Biochemist: The target is a DUF302 domain-containing protein from Chloracidobacterium.

Target sequence: MKCLLFLLLTGSLGLFGGPAQTSAQTSAQAPASAPTPDRQQLRVWQGRYPHHDVRGPRGRVQKISFFKLPALRKPLAEMLGEDFLDGVEQGNYLEEPIELFGDYLLVRLYPNLRRIEDEHRLIIVVPLEGTALHAVYYQEVVGADGQRDIQTDWRHSFGTSLDDLPESLKTRLATIMGLP

Starting minibinder: MNKYEIEFEEIKEKLYNNPPKNREEALKYLTEAAEILKELVANGPPEKKKYYARLYESVLRKIKYFA

Structural biologist: All structures and outcomes here are computed predictions, not experimental measurements.

Biochemist: What does the first step, Lys64Phe in the binder's third helix, do?

Structural biologist: Lys64 has no lasting contact with the target, yet replacing it is predicted to destabilize the complex. The variant cannot be placed reliably, and no direct contact explains the loss.

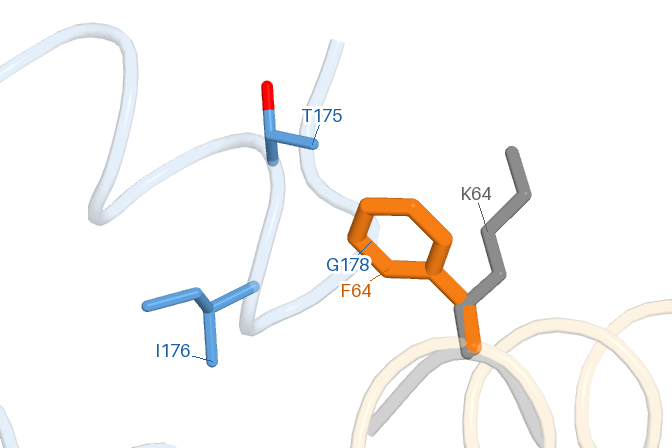
Lys64Phe overlaid on the earlier pose near target Thr175 and Ile176, with the old side chain gray, the new one orange and target residues blue. In every panel, a dashed line is a polar contact in that particular model; only those that persist from model to model count as bonds in the text.

Biochemist: And Ala33Phe, in the second helix?

Structural biologist: Ala33 only grazes target Ile116. The substitution is expected to enhance affinity and becomes the running best. Phe33 rests against Ile116, probably burying nonpolar surface that alanine cannot reach, and binder Tyr51 gains a hydrogen bond to target Glu117.

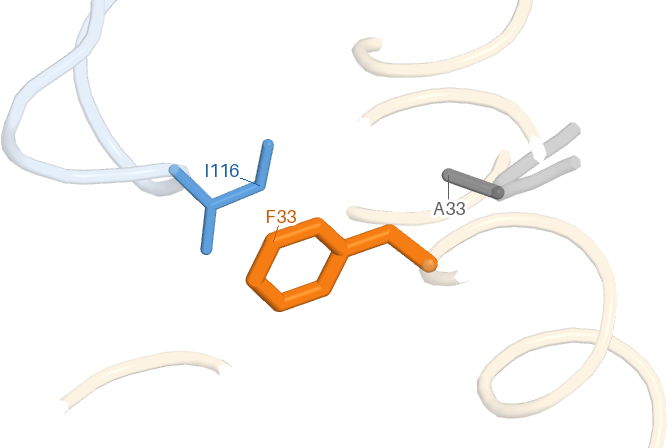
Ala33Phe beside target Ile116.

Biochemist: Building on that, what about Pro19Tyr + Ala26Ile?

Structural biologist: Pro19, in a loop, lies against target Arg114, while Ala26, in the second helix, brushes target Leu94 and Leu113. The pair is expected to hurt badly, leaving the binding mode uncertain. Lost loop rigidity or crowding could be responsible.

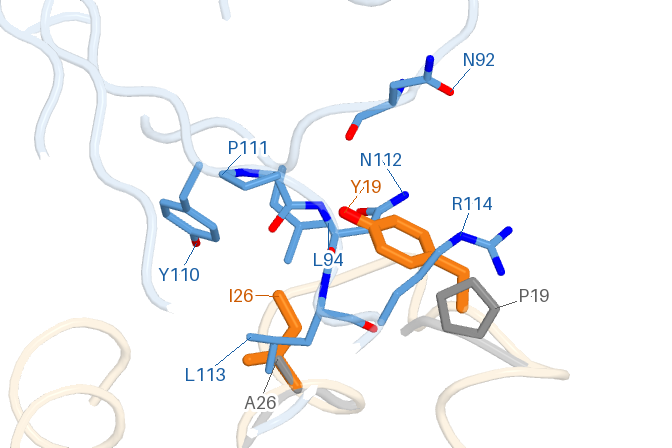
Pro19Tyr + Ala26Ile overlaid on the earlier pose near target Leu94, Leu113 and Arg114.

Biochemist: How does Tyr16Lys + Lys50Gln fare?

Structural biologist: Tyr16, in the first helix, leans on target Arg114 and hydrogen-bonds to it through the backbone. Lys50, in the third, skims target Asp145, Gly146 and Gln147. A large drop in affinity is predicted. Lys16 hardly reaches Arg114 and Gln50 makes no persistent contact, so either could contribute.

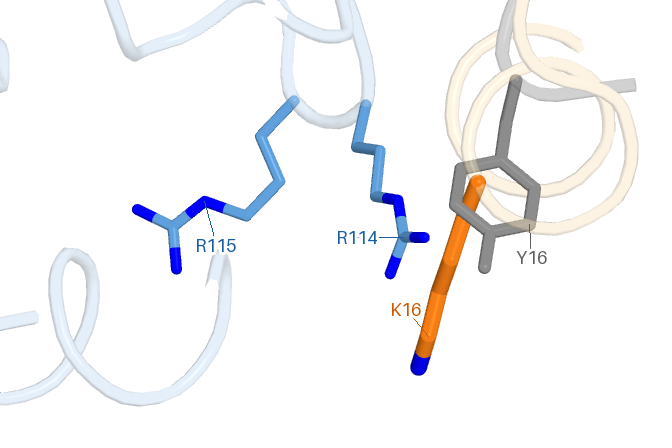
Tyr16Lys near target Arg114 and Arg115.

Biochemist: And Lys50Ile + Tyr51Phe?

Structural biologist: Alongside Lys50's light contacts, Tyr51 hydrogen-bonds to target Glu117 and covers Val142, Gly143 and Ala144. This step is predicted to strongly destabilize the complex, and no dependable pose emerges. Phenylalanine lacks tyrosine's hydroxyl, but the lost lysine may matter too.

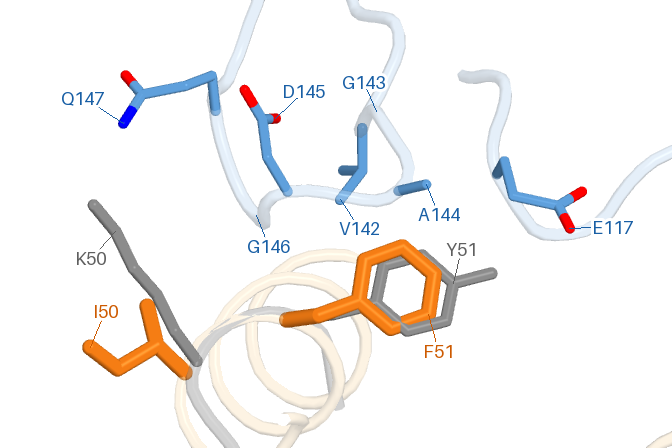
Lys50Ile + Tyr51Phe overlaid on the earlier pose near target Glu117 and Val142 through Gln147.

Biochemist: What happens with Lys50Ala + Lys62Leu?

Structural biologist: Lys50 is at the rim, while Lys62, further along the helix, contacts target Leu113 and Glu119 and hydrogen-bonds to the backbone of Ile116 and Asp118. The pair is expected to reduce affinity sharply, and its placement is unclear. Leucine's side chain cannot donate those bonds, though its effect is not isolated.

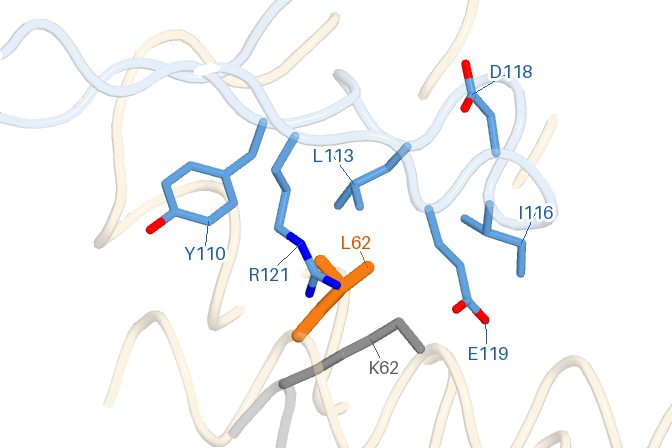
Lys62Leu near target Leu113, Ile116, Asp118 and Glu119.

Biochemist: What about Tyr65Glu, near the end of that helix?

Structural biologist: Tyr65 sits against target Tyr110 and Arg121. Glutamate is expected to hurt. It forms a salt bridge with Arg121, but the binder shifts, gaining contacts with target Tyr49, Leu94 and Glu95 while its Lys12 lets go of Ile116 and Glu117. The charge pair apparently cannot make up for the ring.

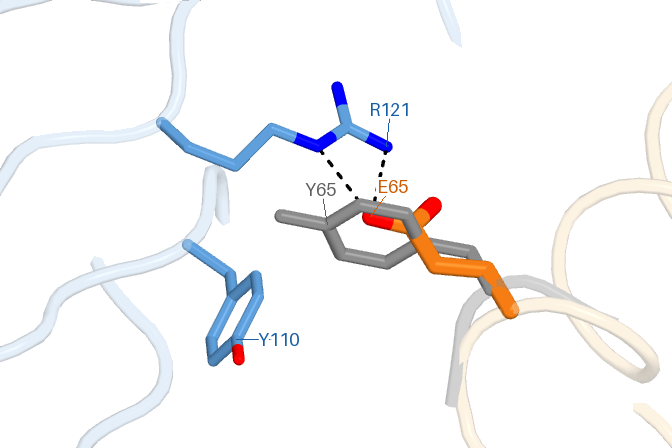
Tyr65Glu near target Tyr110 and Arg121, with the old binder overlaid on the new pose.

Biochemist: And Leu55Phe?

Structural biologist: Leu55, midway along the third helix, nestles against target Glu117 and Val142. The substitution is predicted to destabilize the complex greatly. No reliable arrangement results, perhaps because the space is too tight for a ring.

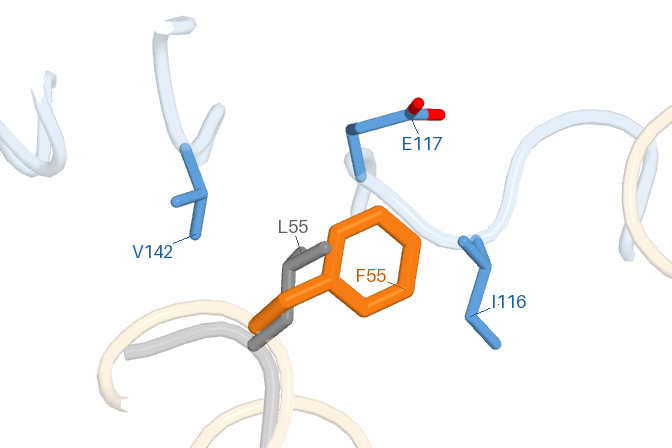
Leu55Phe overlaid on the earlier pose near target Ile116, Glu117 and Val142.

Biochemist: How about Leu55Arg?

Structural biologist: It replaces the same contacts with Glu117 and Val142, and it too is expected to hurt severely, with the pose unresolved. Despite the nearby glutamate, the site seems to prefer a compact nonpolar residue.

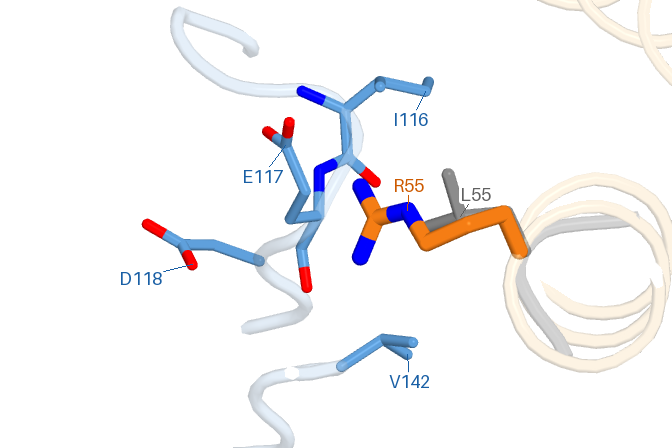
Leu55Arg overlaid on the earlier pose near target Glu117, Asp118 and Val142.

Biochemist: What does Phe66Trp do?

Structural biologist: Phe66, at the end of the third helix, lies on target Leu94 and Tyr110. Tryptophan is expected to reduce affinity substantially. It touches the same residues, and binder Lys62 gains a salt bridge with target Glu119, although binder Arg54 nears the like-charged target Arg148. The contacts don't clearly explain so large a loss.

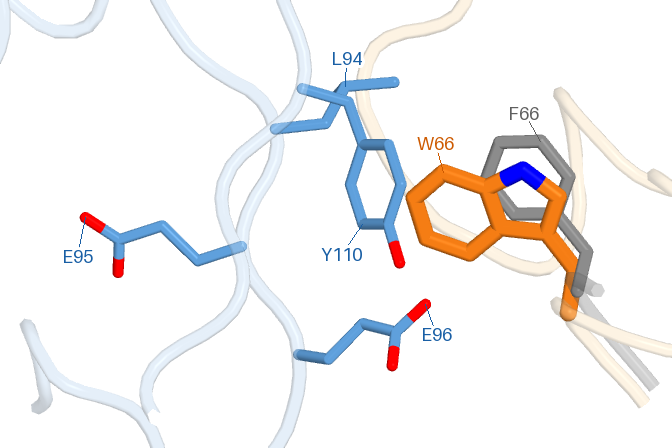
Phe66Trp near target Leu94 and Tyr110.

Biochemist: And Tyr16Asn + Phe66Tyr?

Structural biologist: Tyr16 holds target Arg114, and Phe66 meets Leu94 and Tyr110. Together the substitutions are predicted to destabilize the complex. Asn16 scarcely touches Arg114, Tyr66 trades Tyr110 for a hydrogen bond to target Pro111's backbone, and binder Leu15 loses target Ile116. Looser packing at either site may be the cause.

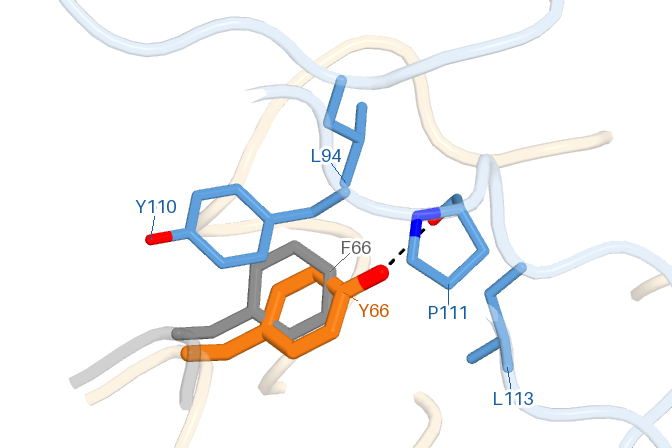
Phe66Tyr near target Leu94, Tyr110 and Pro111.

Biochemist: What about Lys12Arg, in the first helix?

Structural biologist: Lys12 touches target Ile116 and forms a salt bridge with Glu117. Arginine is expected to help, and joins Phe33 in the running best. It keeps the bridge but leaves Ile116, while binder Leu55 gains contact with Ile116 and Tyr51 with Glu117. The broader charged group may let these neighbors settle more closely.

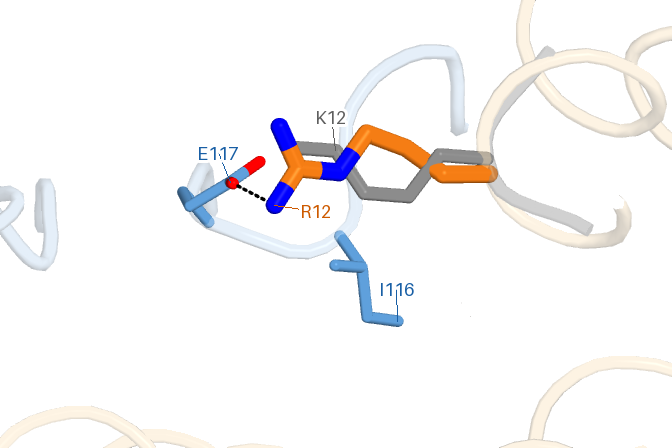
Lys12Arg beside target Ile116 and Glu117.

Biochemist: On that background, how does Phe66Tyr do alone?

Structural biologist: Phe66 still spans target Leu94 and Tyr110. The added hydroxyl is predicted to cost a great deal of affinity. Tyr66 keeps only Tyr110, and binder Arg54 loses a hydrogen bond to target Gly146's backbone. A polar tip probably suits this nonpolar patch poorly.

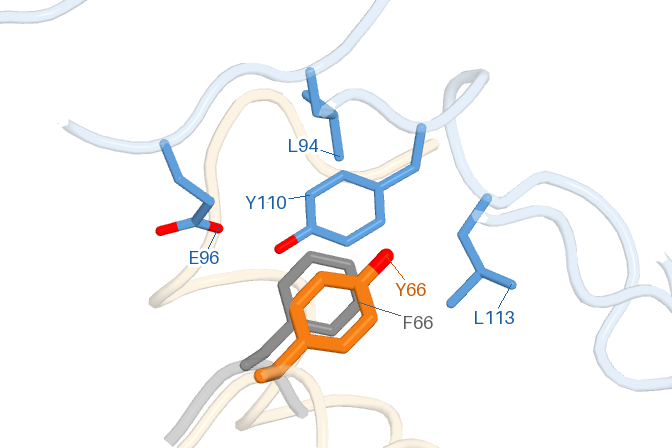
Phe66Tyr near target Leu94, Glu96 and Tyr110.

Biochemist: And Leu15Ile + Lys50Tyr?

Structural biologist: Leu15, in the first helix, fits along the target loop from Leu113 to Ile116, and Lys50 now rests on target Gly146. The pair is predicted to destabilize the complex markedly. Ile15 retains only Leu113, Tyr50 finds no stable partner, and binder Phe8 and Tyr51 lose contacts, despite new polar links to target Glu119. Isoleucine's branching may fit the loop badly, but Tyr50 could share the blame.

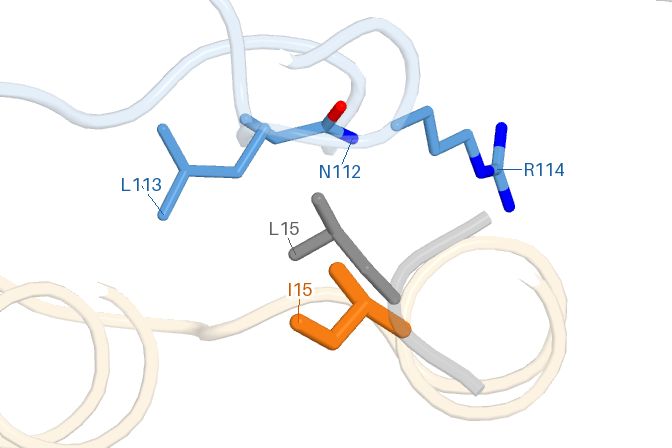
Leu15Ile near target Leu113 and Arg114, with the old binder overlaid on the new pose.

Biochemist: What does Phe66Trp do with Arg12 present?

Structural biologist: It again replaces the ring on target Leu94 and Tyr110, and again is expected to hurt considerably. Trp66 keeps both and adds Leu113, while binder Lys62 exchanges its bond to target Asp118's backbone for a salt bridge with Glu119. The extra bulk may disturb the fit nearby.

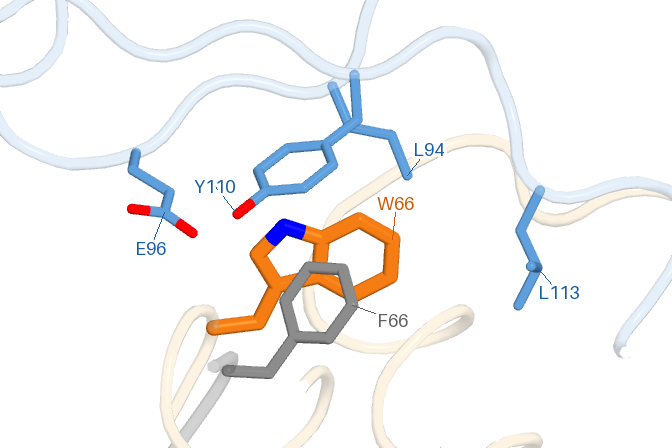
Phe66Trp near target Leu94, Tyr110 and Leu113.

Biochemist: How about Tyr16Gln + Tyr65Arg?

Structural biologist: Tyr16 engages target Arg114, and Tyr65 engages Tyr110 and Arg121. This step is expected to reduce affinity. Gln16 only brushes Arg114, and binder Leu15 slips off target Ile116. Arg65 keeps the tyrosine's partners and pairs with target Glu119, but repulsion from Arg121 may offset that. Neither substitution can be singled out.

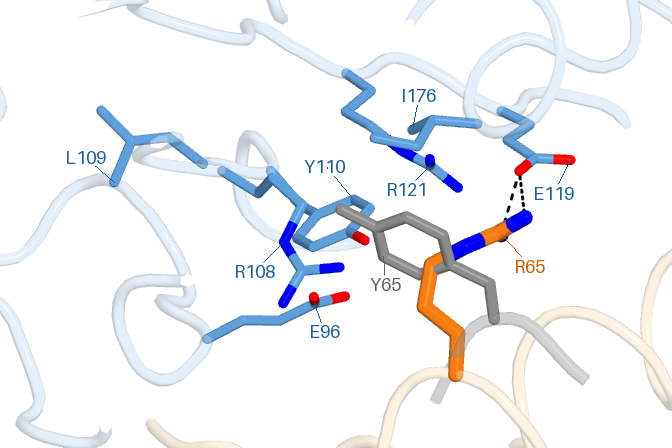
Tyr65Arg near target Tyr110, Glu119 and Arg121.

Biochemist: And Val59Tyr?

Structural biologist: Val59, in the third helix, presses against target Ile116. Tyrosine is predicted to be highly destabilizing, and the binder has no well-defined position. The ring probably overfills a space already shared with binder Phe33 and Leu55.

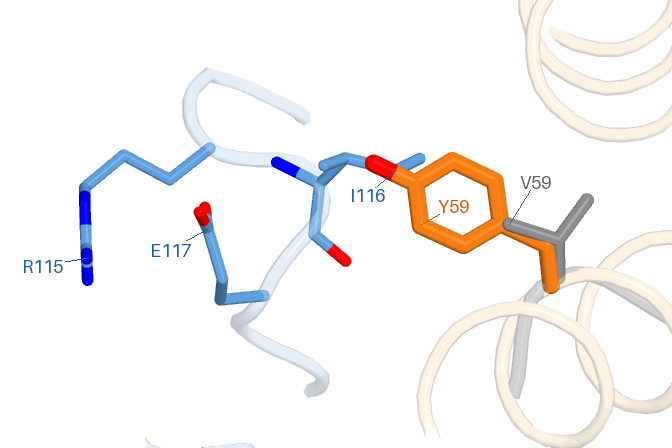
Val59Tyr overlaid on the earlier pose near target Arg115, Ile116 and Glu117.

Biochemist: What about Asn2Met + Tyr16Lys?

Structural biologist: Asn2, in the N-terminal tail, makes no regular target contact, while Tyr16 has its side-chain contact and backbone bond with target Arg114. The pair is predicted to stabilize the complex and becomes the running best. Met2 stays off the interface, Lys16 preserves the backbone bond, and binder Arg61 gains a backbone hydrogen bond with target Arg121. The ring at 16 thus seems dispensable here, but the contacts give no clear cause for the gain, and neither substitution can be credited alone.

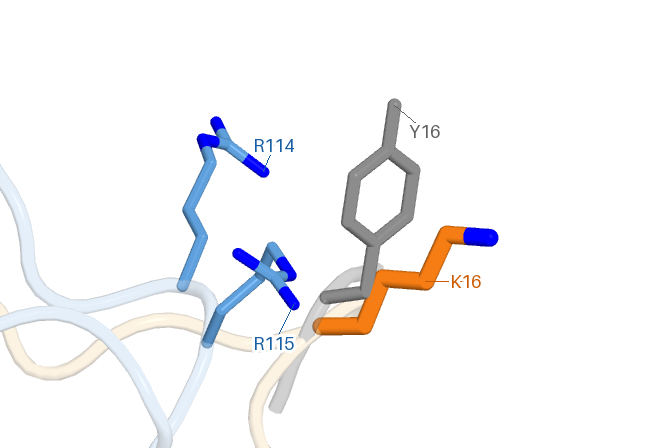
Tyr16Lys beside target Arg114 and Arg115.

Biochemist: Which design is best overall?

Structural biologist: That one, carrying Asn2Met + Lys12Arg + Tyr16Lys + Ala33Phe. It is predicted to bind far better than the start, with a confidently modelled interface.

Final sequence: MMKYEIEFEEIREKLKNNPPKNREEALKYLTEFAEILKELVANGPPEKKKYYARLYESVLRKIKYFA

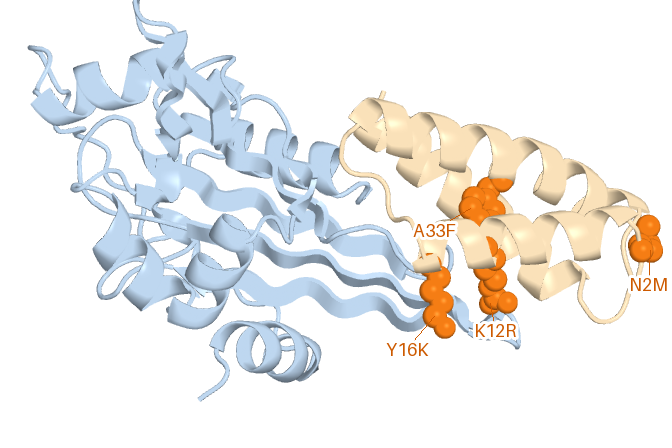
The final complex, with the target pale blue, the binder pale orange and side chains that differ from the start as orange spheres.

Biochemist: So what does this target want from a binder?

Structural biologist: The predictions favor a close nonpolar fit around the target loop from Leu113 to Ile116, supplied by binder Phe8, Leu15, Pro19, Pro20, Phe33, Leu55 and Val59. A ring is favored at 33, but 55 and 59 do better compact. Target Leu94 and Tyr110 are best met by phenylalanine at 66, with tyrosine at 65 reaching Tyr110 and Arg121.

On the polar side, they favor arginine at 12 and tyrosine at 51 for target Glu117, and the backbone bond from position 16 to Arg114. The best design also keeps Lys62's bonds to the target backbone, and salt bridges from binder Arg23 and Arg61 to target Glu96 and Glu140. Lys50 looks worth retaining, although it only ever changes alongside another residue.

They disfavor bulk at 55 and 59, charge at 55, tryptophan or tyrosine at 66, phenylalanine at 64, and giving up the ring at 65 for a salt bridge.